# Designing a minibinder against a Methanothrix DUF3168 protein

How can a small helical protein grip a surface that is oily in one place and charged in the next? The site on this target, a DUF3168 domain-containing protein from an unclassified Methanothrix, mixes strands with loops, and hydrophobic side chains with polar ones. A binder has to cover the former while offering partners to any polar groups it takes out of water.

Target sequence: MSFIEDLAIQLNTAGVGVYPGTSSTRTIYLGEMPDTPDVVICLYSRPGRPKDLLTDMQWPEVHVETRAATYTAAQSKAEAIDTALHGIHDTALSGHQYIHIRALGVPVFLEKDGRGRNIFYQNFLAVKGA

Starting binder, 73 residues: SLVKKRLLNLINEILDAPDSELPKYTEIVIDVVAKHEGISRDEARKIVNDLLSKAEYIRQMLVSIVYKIMKEQ

A model of the two together, with the target as the first chain:
Amino acid sequence: MSFIEDLAIQLNTAGVGVYPGTSSTRTIYLGEMPDTPDVVICLYSRPGRPKDLLTDMQWPEVHVETRAATYTAAQSKAEAIDTALHGIHDTALSGHQYIHIRALGVPVFLEKDGRGRNIFYQNFLAVKGA
Amino acid sequence: SLVKKRLLNLINEILDAPDSELPKYTEIVIDVVAKHEGISRDEARKIVNDLLSKAEYIRQMLVSIVYKIMKEQ
């Protein structure tokens, strides 16, 4: 739970979205994509790399989806997320030490949803200290 | 400390390096182990190579070795 919540808080601090905010202001969600608002960022945990054999260091991964009404708006938000997260190193996020966070590729168009809104995605891998 | 900072920089270098450079970083990590344990380079190479033979990902194992040493500083 703490990795994707650490990222949600960091994205709020960077001004990319609102987390946790209130139910009416929130634009960043964990583990789900709500029907509203139209512009939303959704963070999903992925297994990442194998558990470390020598230390308690963790290698978690996140799948990030970004939705907006237009292709350009969704792309711009996804690029802002990339800028906010890629290249973080030697930083504490919400009291948890991160050695490295890196994008596993560029933001990519995924699909339009049933209401014609545009969704992009991008994955990130972190190296988290204990 | 200056030692911890240098080890953290090495970790980030290994994380950023292309796969083709991992043998170079393996040699550097062997030197780090030798100094930390107070043993010969040959003895350190044996230890590092044994750990790497058990690793699913060489990059991850190299980082883990350096991180372990850094935490022991």

All structures and binding effects described here were computed, and none was measured. Each candidate was made from the running best and compared with it. Replacements always refer to the binder.

## Q60V and S64D

Both positions lay in the binder's fourth helix. Gln60 hydrogen-bonded to the backbone of target Pro50 and rested against Trp59, while Ser64 hydrogen-bonded to target Asp52 and touched Leu54.

The candidate ranked worse, and no reliable pose emerged. Valine's side chain cannot hydrogen-bond, and aspartate may have been repelled by target Asp52, but the two effects could not be separated.

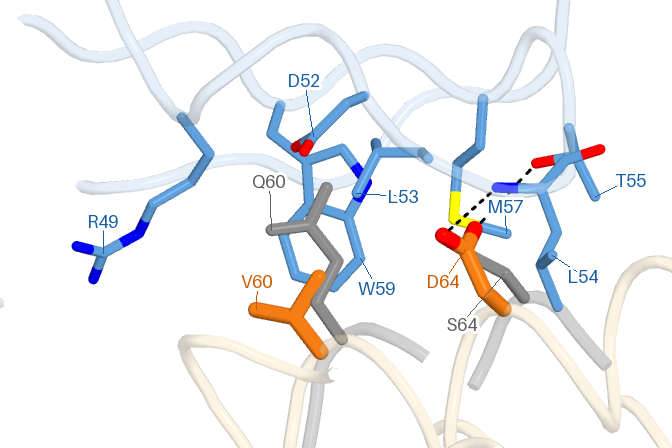
S64D and Q60V near target Asp52, Leu54 and Trp59, with old side chains gray, new ones orange and target residues blue. The close-ups each come from a single predicted structure, whose polar contacts are dashed; the discussion ignores those that don't recur across predictions.

## S64L

Here Ser64 alone was replaced, exchanging the hydroxyl that bonded to target Asp52 for a branched hydrocarbon.

Predicted binding was far weaker, with no dependable placement of the binder. Despite the nearby target Leu54, this position probably needed a side chain able to hydrogen-bond.

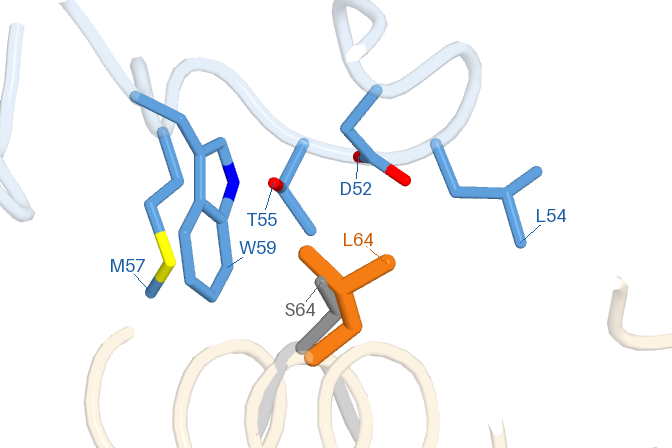
S64L beside target Asp52, Leu54 and Thr55.

## I65V

Ile65, in the fourth helix, only grazed target Leu54.

The ranking was essentially unchanged, and the replacement was not kept. Valine grazed the same leucine, so the missing methyl group apparently mattered little. A salt bridge appeared between binder Lys71 and target Asp56 without evident benefit.

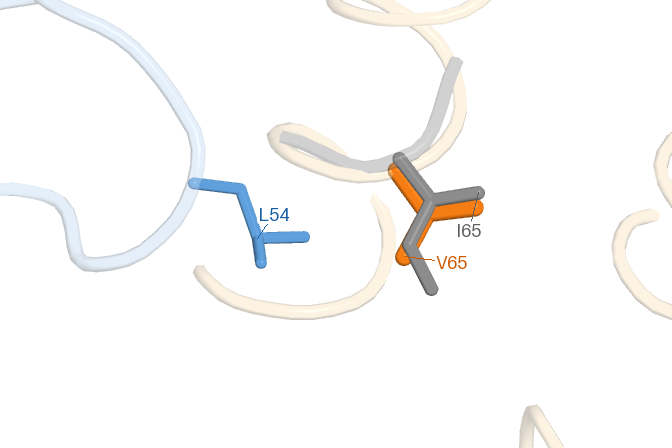
I65V next to target Leu54.

## S64E

Ser64, with its hydrogen bond to target Asp52 and contact with Leu54, now gave way to a longer, acidic residue.

This candidate ranked far better and became the running best. Glu64 lay against target Leu53, Leu54 and Met57. It hydrogen-bonded to the backbone of Leu54 and Thr55, and to the side chains of Thr55 and Trp59. Elsewhere, binder Asp16 gained hydrogen bonds to target His89 and His100, while binder Arg59 came near the like-charged target Arg102.

Glutamate probably answered both demands of this loop, with methylene groups for its oily residues and a carboxylate for its hydrogen-bond donors. Aspartate may have been too short for that, although it was tried only alongside Q60V.

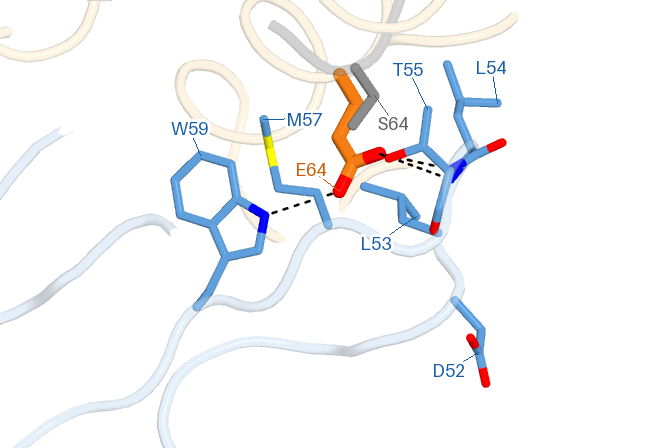
S64E among target Leu53, Leu54, Thr55, Met57 and Trp59.

## Y57W and E64I

Tyr57, in the loop before the binder's fourth helix, leaned on target Arg49 and Pro50. Glu64 held the hydrogen bonds just described.

The pair was predicted to bind far more weakly. Trp57 touched target Arg49, Trp59 and Leu125 but left Pro50, and Ile64 touched only Asp52. Binder Gln60 and Met61 lost contact with target Leu53, and binder Asp16 lost its bond to His100, though binder Tyr67 gained one to Asp56. Removing the carboxylate was a plausible cause, but tryptophan's share remained unknown.

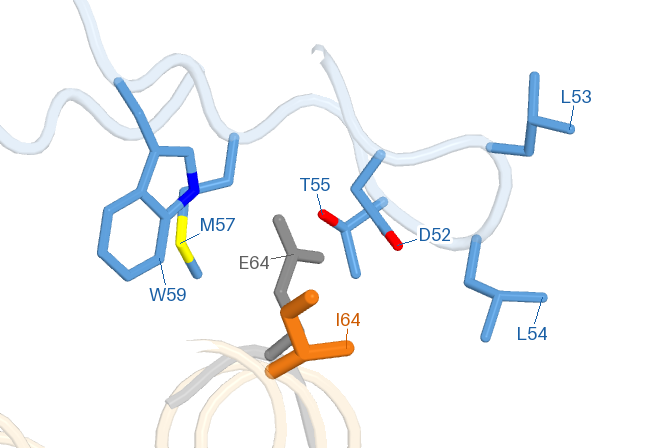
E64I near target Asp52, Leu54, Thr55 and Trp59.

## K68H

Lys68, a turn beyond Glu64, lay against target Thr55.

With histidine there, the design ranked worse. The ring only brushed target Leu54 and Thr55, suggesting that lysine's long, flexible chain reached this loop more easily.

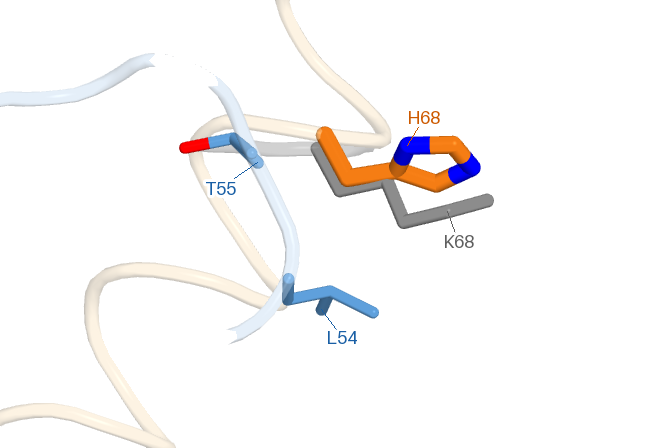
K68H beside target Leu54 and Thr55.

## L51V

Leu51, in the binder's third helix, had touched target Leu54 in the starting design but made no lasting contact in the running best.

The candidate ranked far worse. Val51 skimmed target Leu54, and binder Tyr67 lost contact with Gly129. These small shifts hardly explained so large a drop. Valine, shorter and less suited to helices, may have disturbed the binder's own packing.

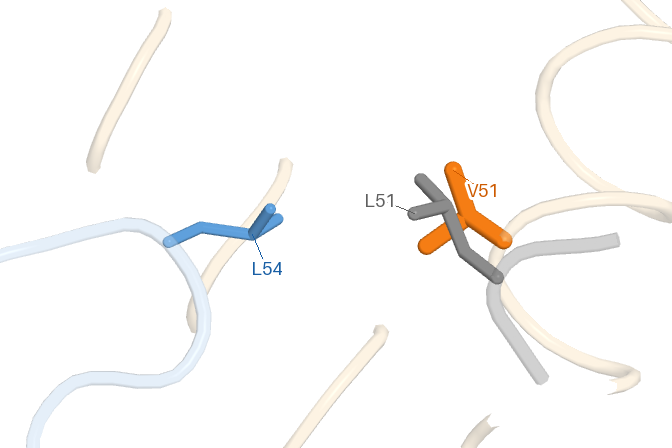
L51V near target Leu54.

## Q60I and Y67K

Gln60 bonded to the backbone of target Pro50 and touched Leu53 and Trp59. Further along the helix, Tyr67 covered target Thr55, Met57, Ile99 and Gly129 and bonded to the backbone of Ala130.

Predicted binding fell sharply, and the complex had no trustworthy pose. Losing either the amide or the broad aromatic ring could have been responsible.

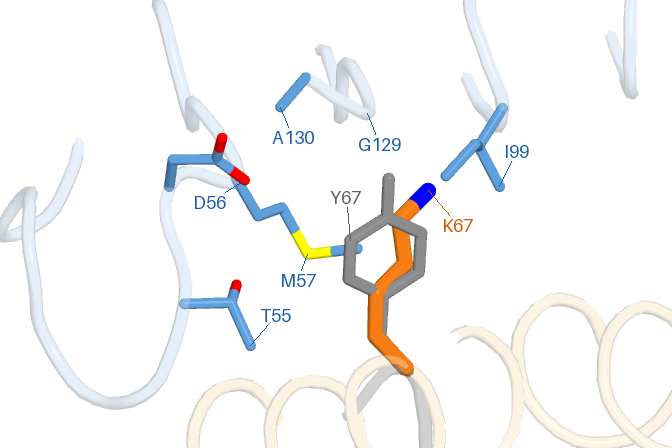
Y67K, laid onto the earlier design's pose, near target Thr55, Met57, Ile99 and Ala130.

## I58T

Ile58, early in the fourth helix, had no persistent contact with the target.

The candidate ranked about the same, so the running best stood. Threonine made no lasting contact either, consistent with a tolerant position outside the interface.

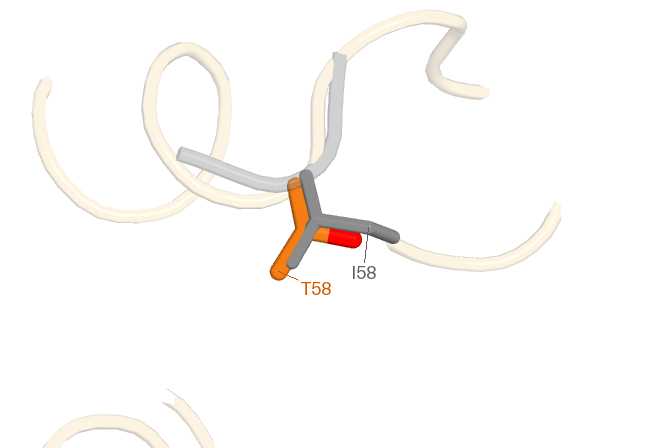
I58T, with no target residue close enough to be drawn.

## E64K and K68R

Glu64 was bonded to target Leu54, Thr55 and Trp59, and Lys68 rested on Thr55. The first replacement reversed a charge, and the second preserved one.

Together they ranked far worse and yielded no credible pose. Lysine cannot accept hydrogen bonds as a carboxylate does, which made E64K the likelier cause, though K68R was never tried alone.

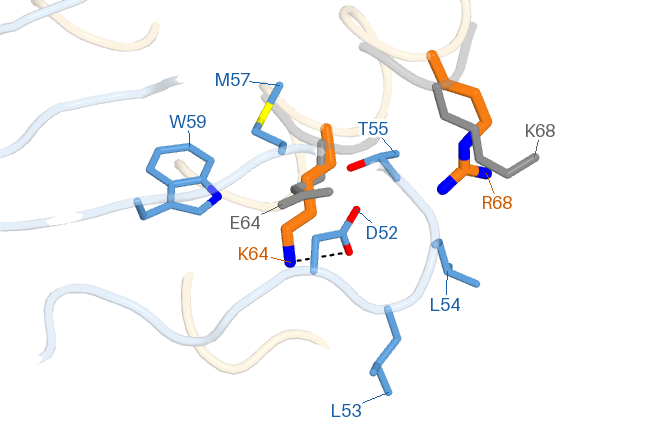
E64K and K68R near target Leu54, Thr55, Met57 and Trp59.

## A17D and E56L

Both residues sat in binder loops at the rim of the interface. Ala17 made slight contact with target Arg102, as did Glu56 with target Pro50.

The design was predicted to bind far more weakly, and its position on the target was uncertain. Such faint contacts did not explain the loss, nor could it be assigned to either replacement.

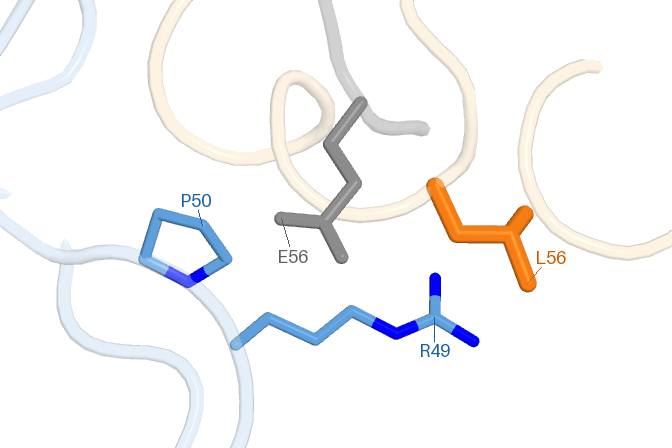
E56L, laid onto the earlier design's pose, near target Arg49 and Pro50.

## E56I

Binder Glu56, at the edge of target Pro50, was next replaced by itself.

This ranked worse. Isoleucine touched the proline just as lightly, and binder Asp16 lost its bond to target His89. A hydrophobic residue may have been ill suited to this rim position, where it found little to cover and removed a negative charge near target Arg49.

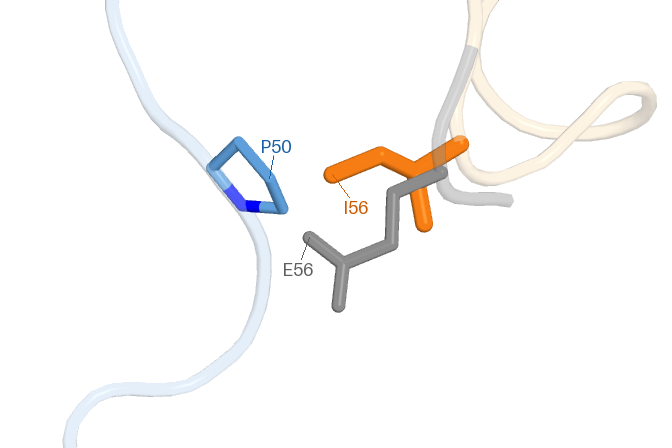
E56I beside target Pro50.

## N12H and I58T

Asn12, in the binder's first helix, touched target His89 and hydrogen-bonded to Asp90 and His100. Ile58 remained clear of the target.

The combination was predicted to bind more tightly, and both replacements entered the running best. His12 hydrogen-bonded to target His89 and Asp90 and lay against both, as well as Ile99. Thr58 made no steady contact. Binder Leu8 left target Ile99, and binder Asp16 lost its bonds to His89 and His100.

Because I58T alone had been neutral, N12H probably supplied the gain. Its ring could hydrogen-bond while offering a broader face for packing.

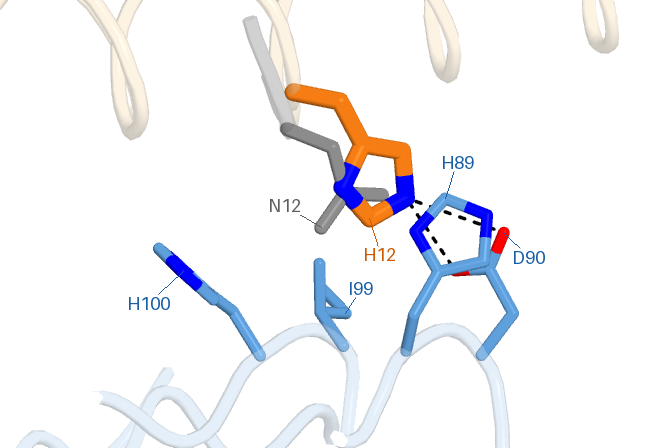
N12H among target His89, Asp90, Ile99 and His100.

## K68Q

In the new running best, Lys68 lay against target Leu54.

Glutamine ranked worse, although it kept that contact, so the contacts left the result unexplained. Like histidine, it was shorter than lysine and lacked a dependable positive charge, which may have mattered near the target's acidic loop residues.

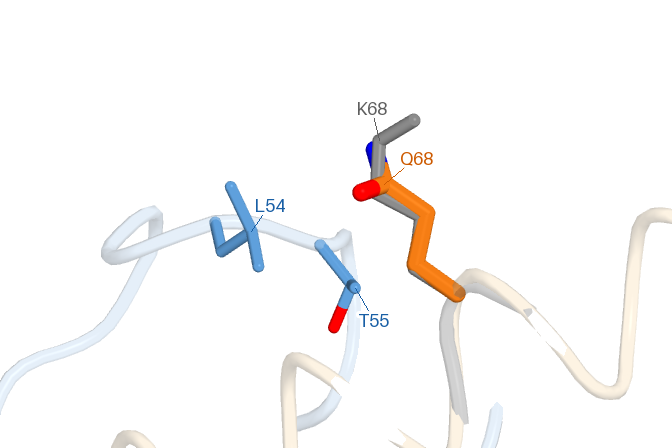
K68Q beside target Leu54 and Thr55.

## R59E

Binder Arg59, in the fourth helix, had no stable partner, although it had earlier approached target Arg102.

Reversing its charge gave a candidate that ranked better and became the running best. Glu59 formed salt bridges with target Arg49 and Arg102, probably turning repulsion into attraction.

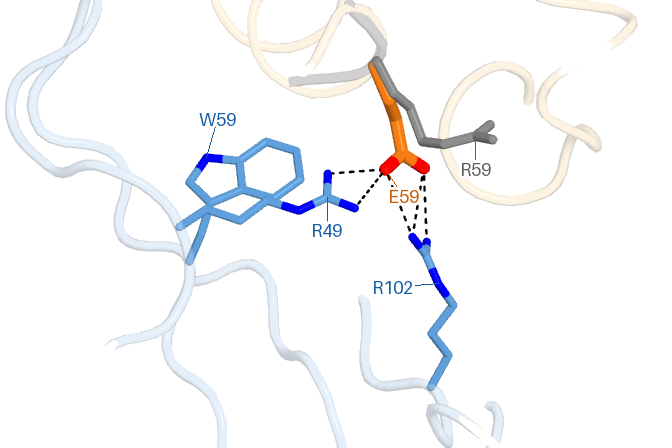
R59E near target Arg49, Trp59 and Arg102.

## Y57D

Binder Tyr57 still spread its ring across target Arg49 and Pro50.

Aspartate was predicted to bind more weakly. It touched target Arg49 and formed a salt bridge with it, but lost Pro50. The ion pair apparently did not repay the lost packing. Tryptophan had also left Pro50, though in a double replacement.

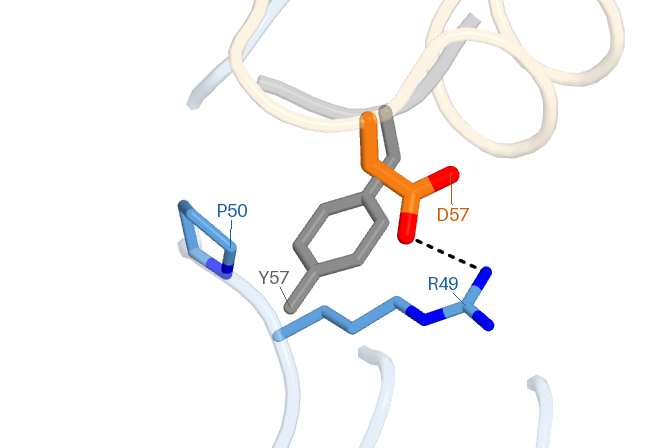
Y57D beside target Arg49 and Pro50.

## The final design

The best design overall carried N12H, I58T, R59E and S64E. It ranked far better than the start, and its interface was modelled with confidence.

Final sequence: SLVKKRLLNLIHEILDAPDSELPKYTEIVIDVVAKHEGISRDEARKIVNDLLSKAEYTEQMLVEIVYKIMKEQ

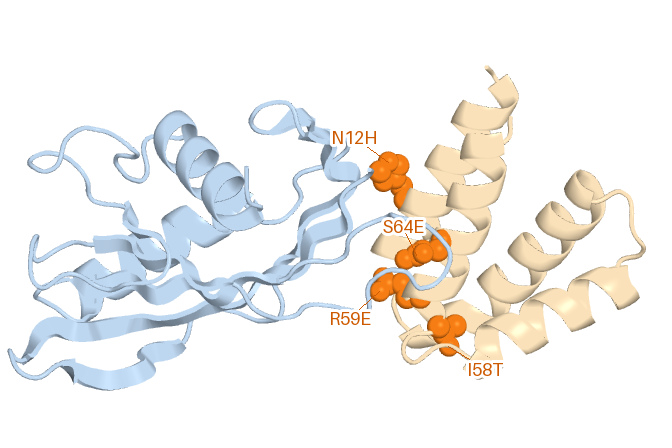
The final complex, with the target pale blue, the binder pale orange and the side chains that differ from the start as orange spheres.

## What this target wants

The predictions favored, above all, glutamate at binder position 64, long enough to lie against the target's Leu53 to Met57 loop and able to accept its hydrogen bonds. They also favored glutamate at 59, facing target Arg49 and Arg102, and probably histidine at 12, beside target His89 and Asp90.

Around these, binder Leu15, Met61 and Val63 supplied hydrophobic packing. Gln60 and Tyr67 combined packing with bonds to the target backbone, though neither was varied alone. Tyrosine at 57 and lysine at 68 outranked their tested alternatives, while 58 and 65 tolerated the smaller residues tried.

The predictions argued against hydrophobic or positive residues at 64, hydrophobic ones at 56, and trading the ring at 57 for a salt bridge. They also argued against valine at 51, where a residue with no steady target contact still mattered greatly.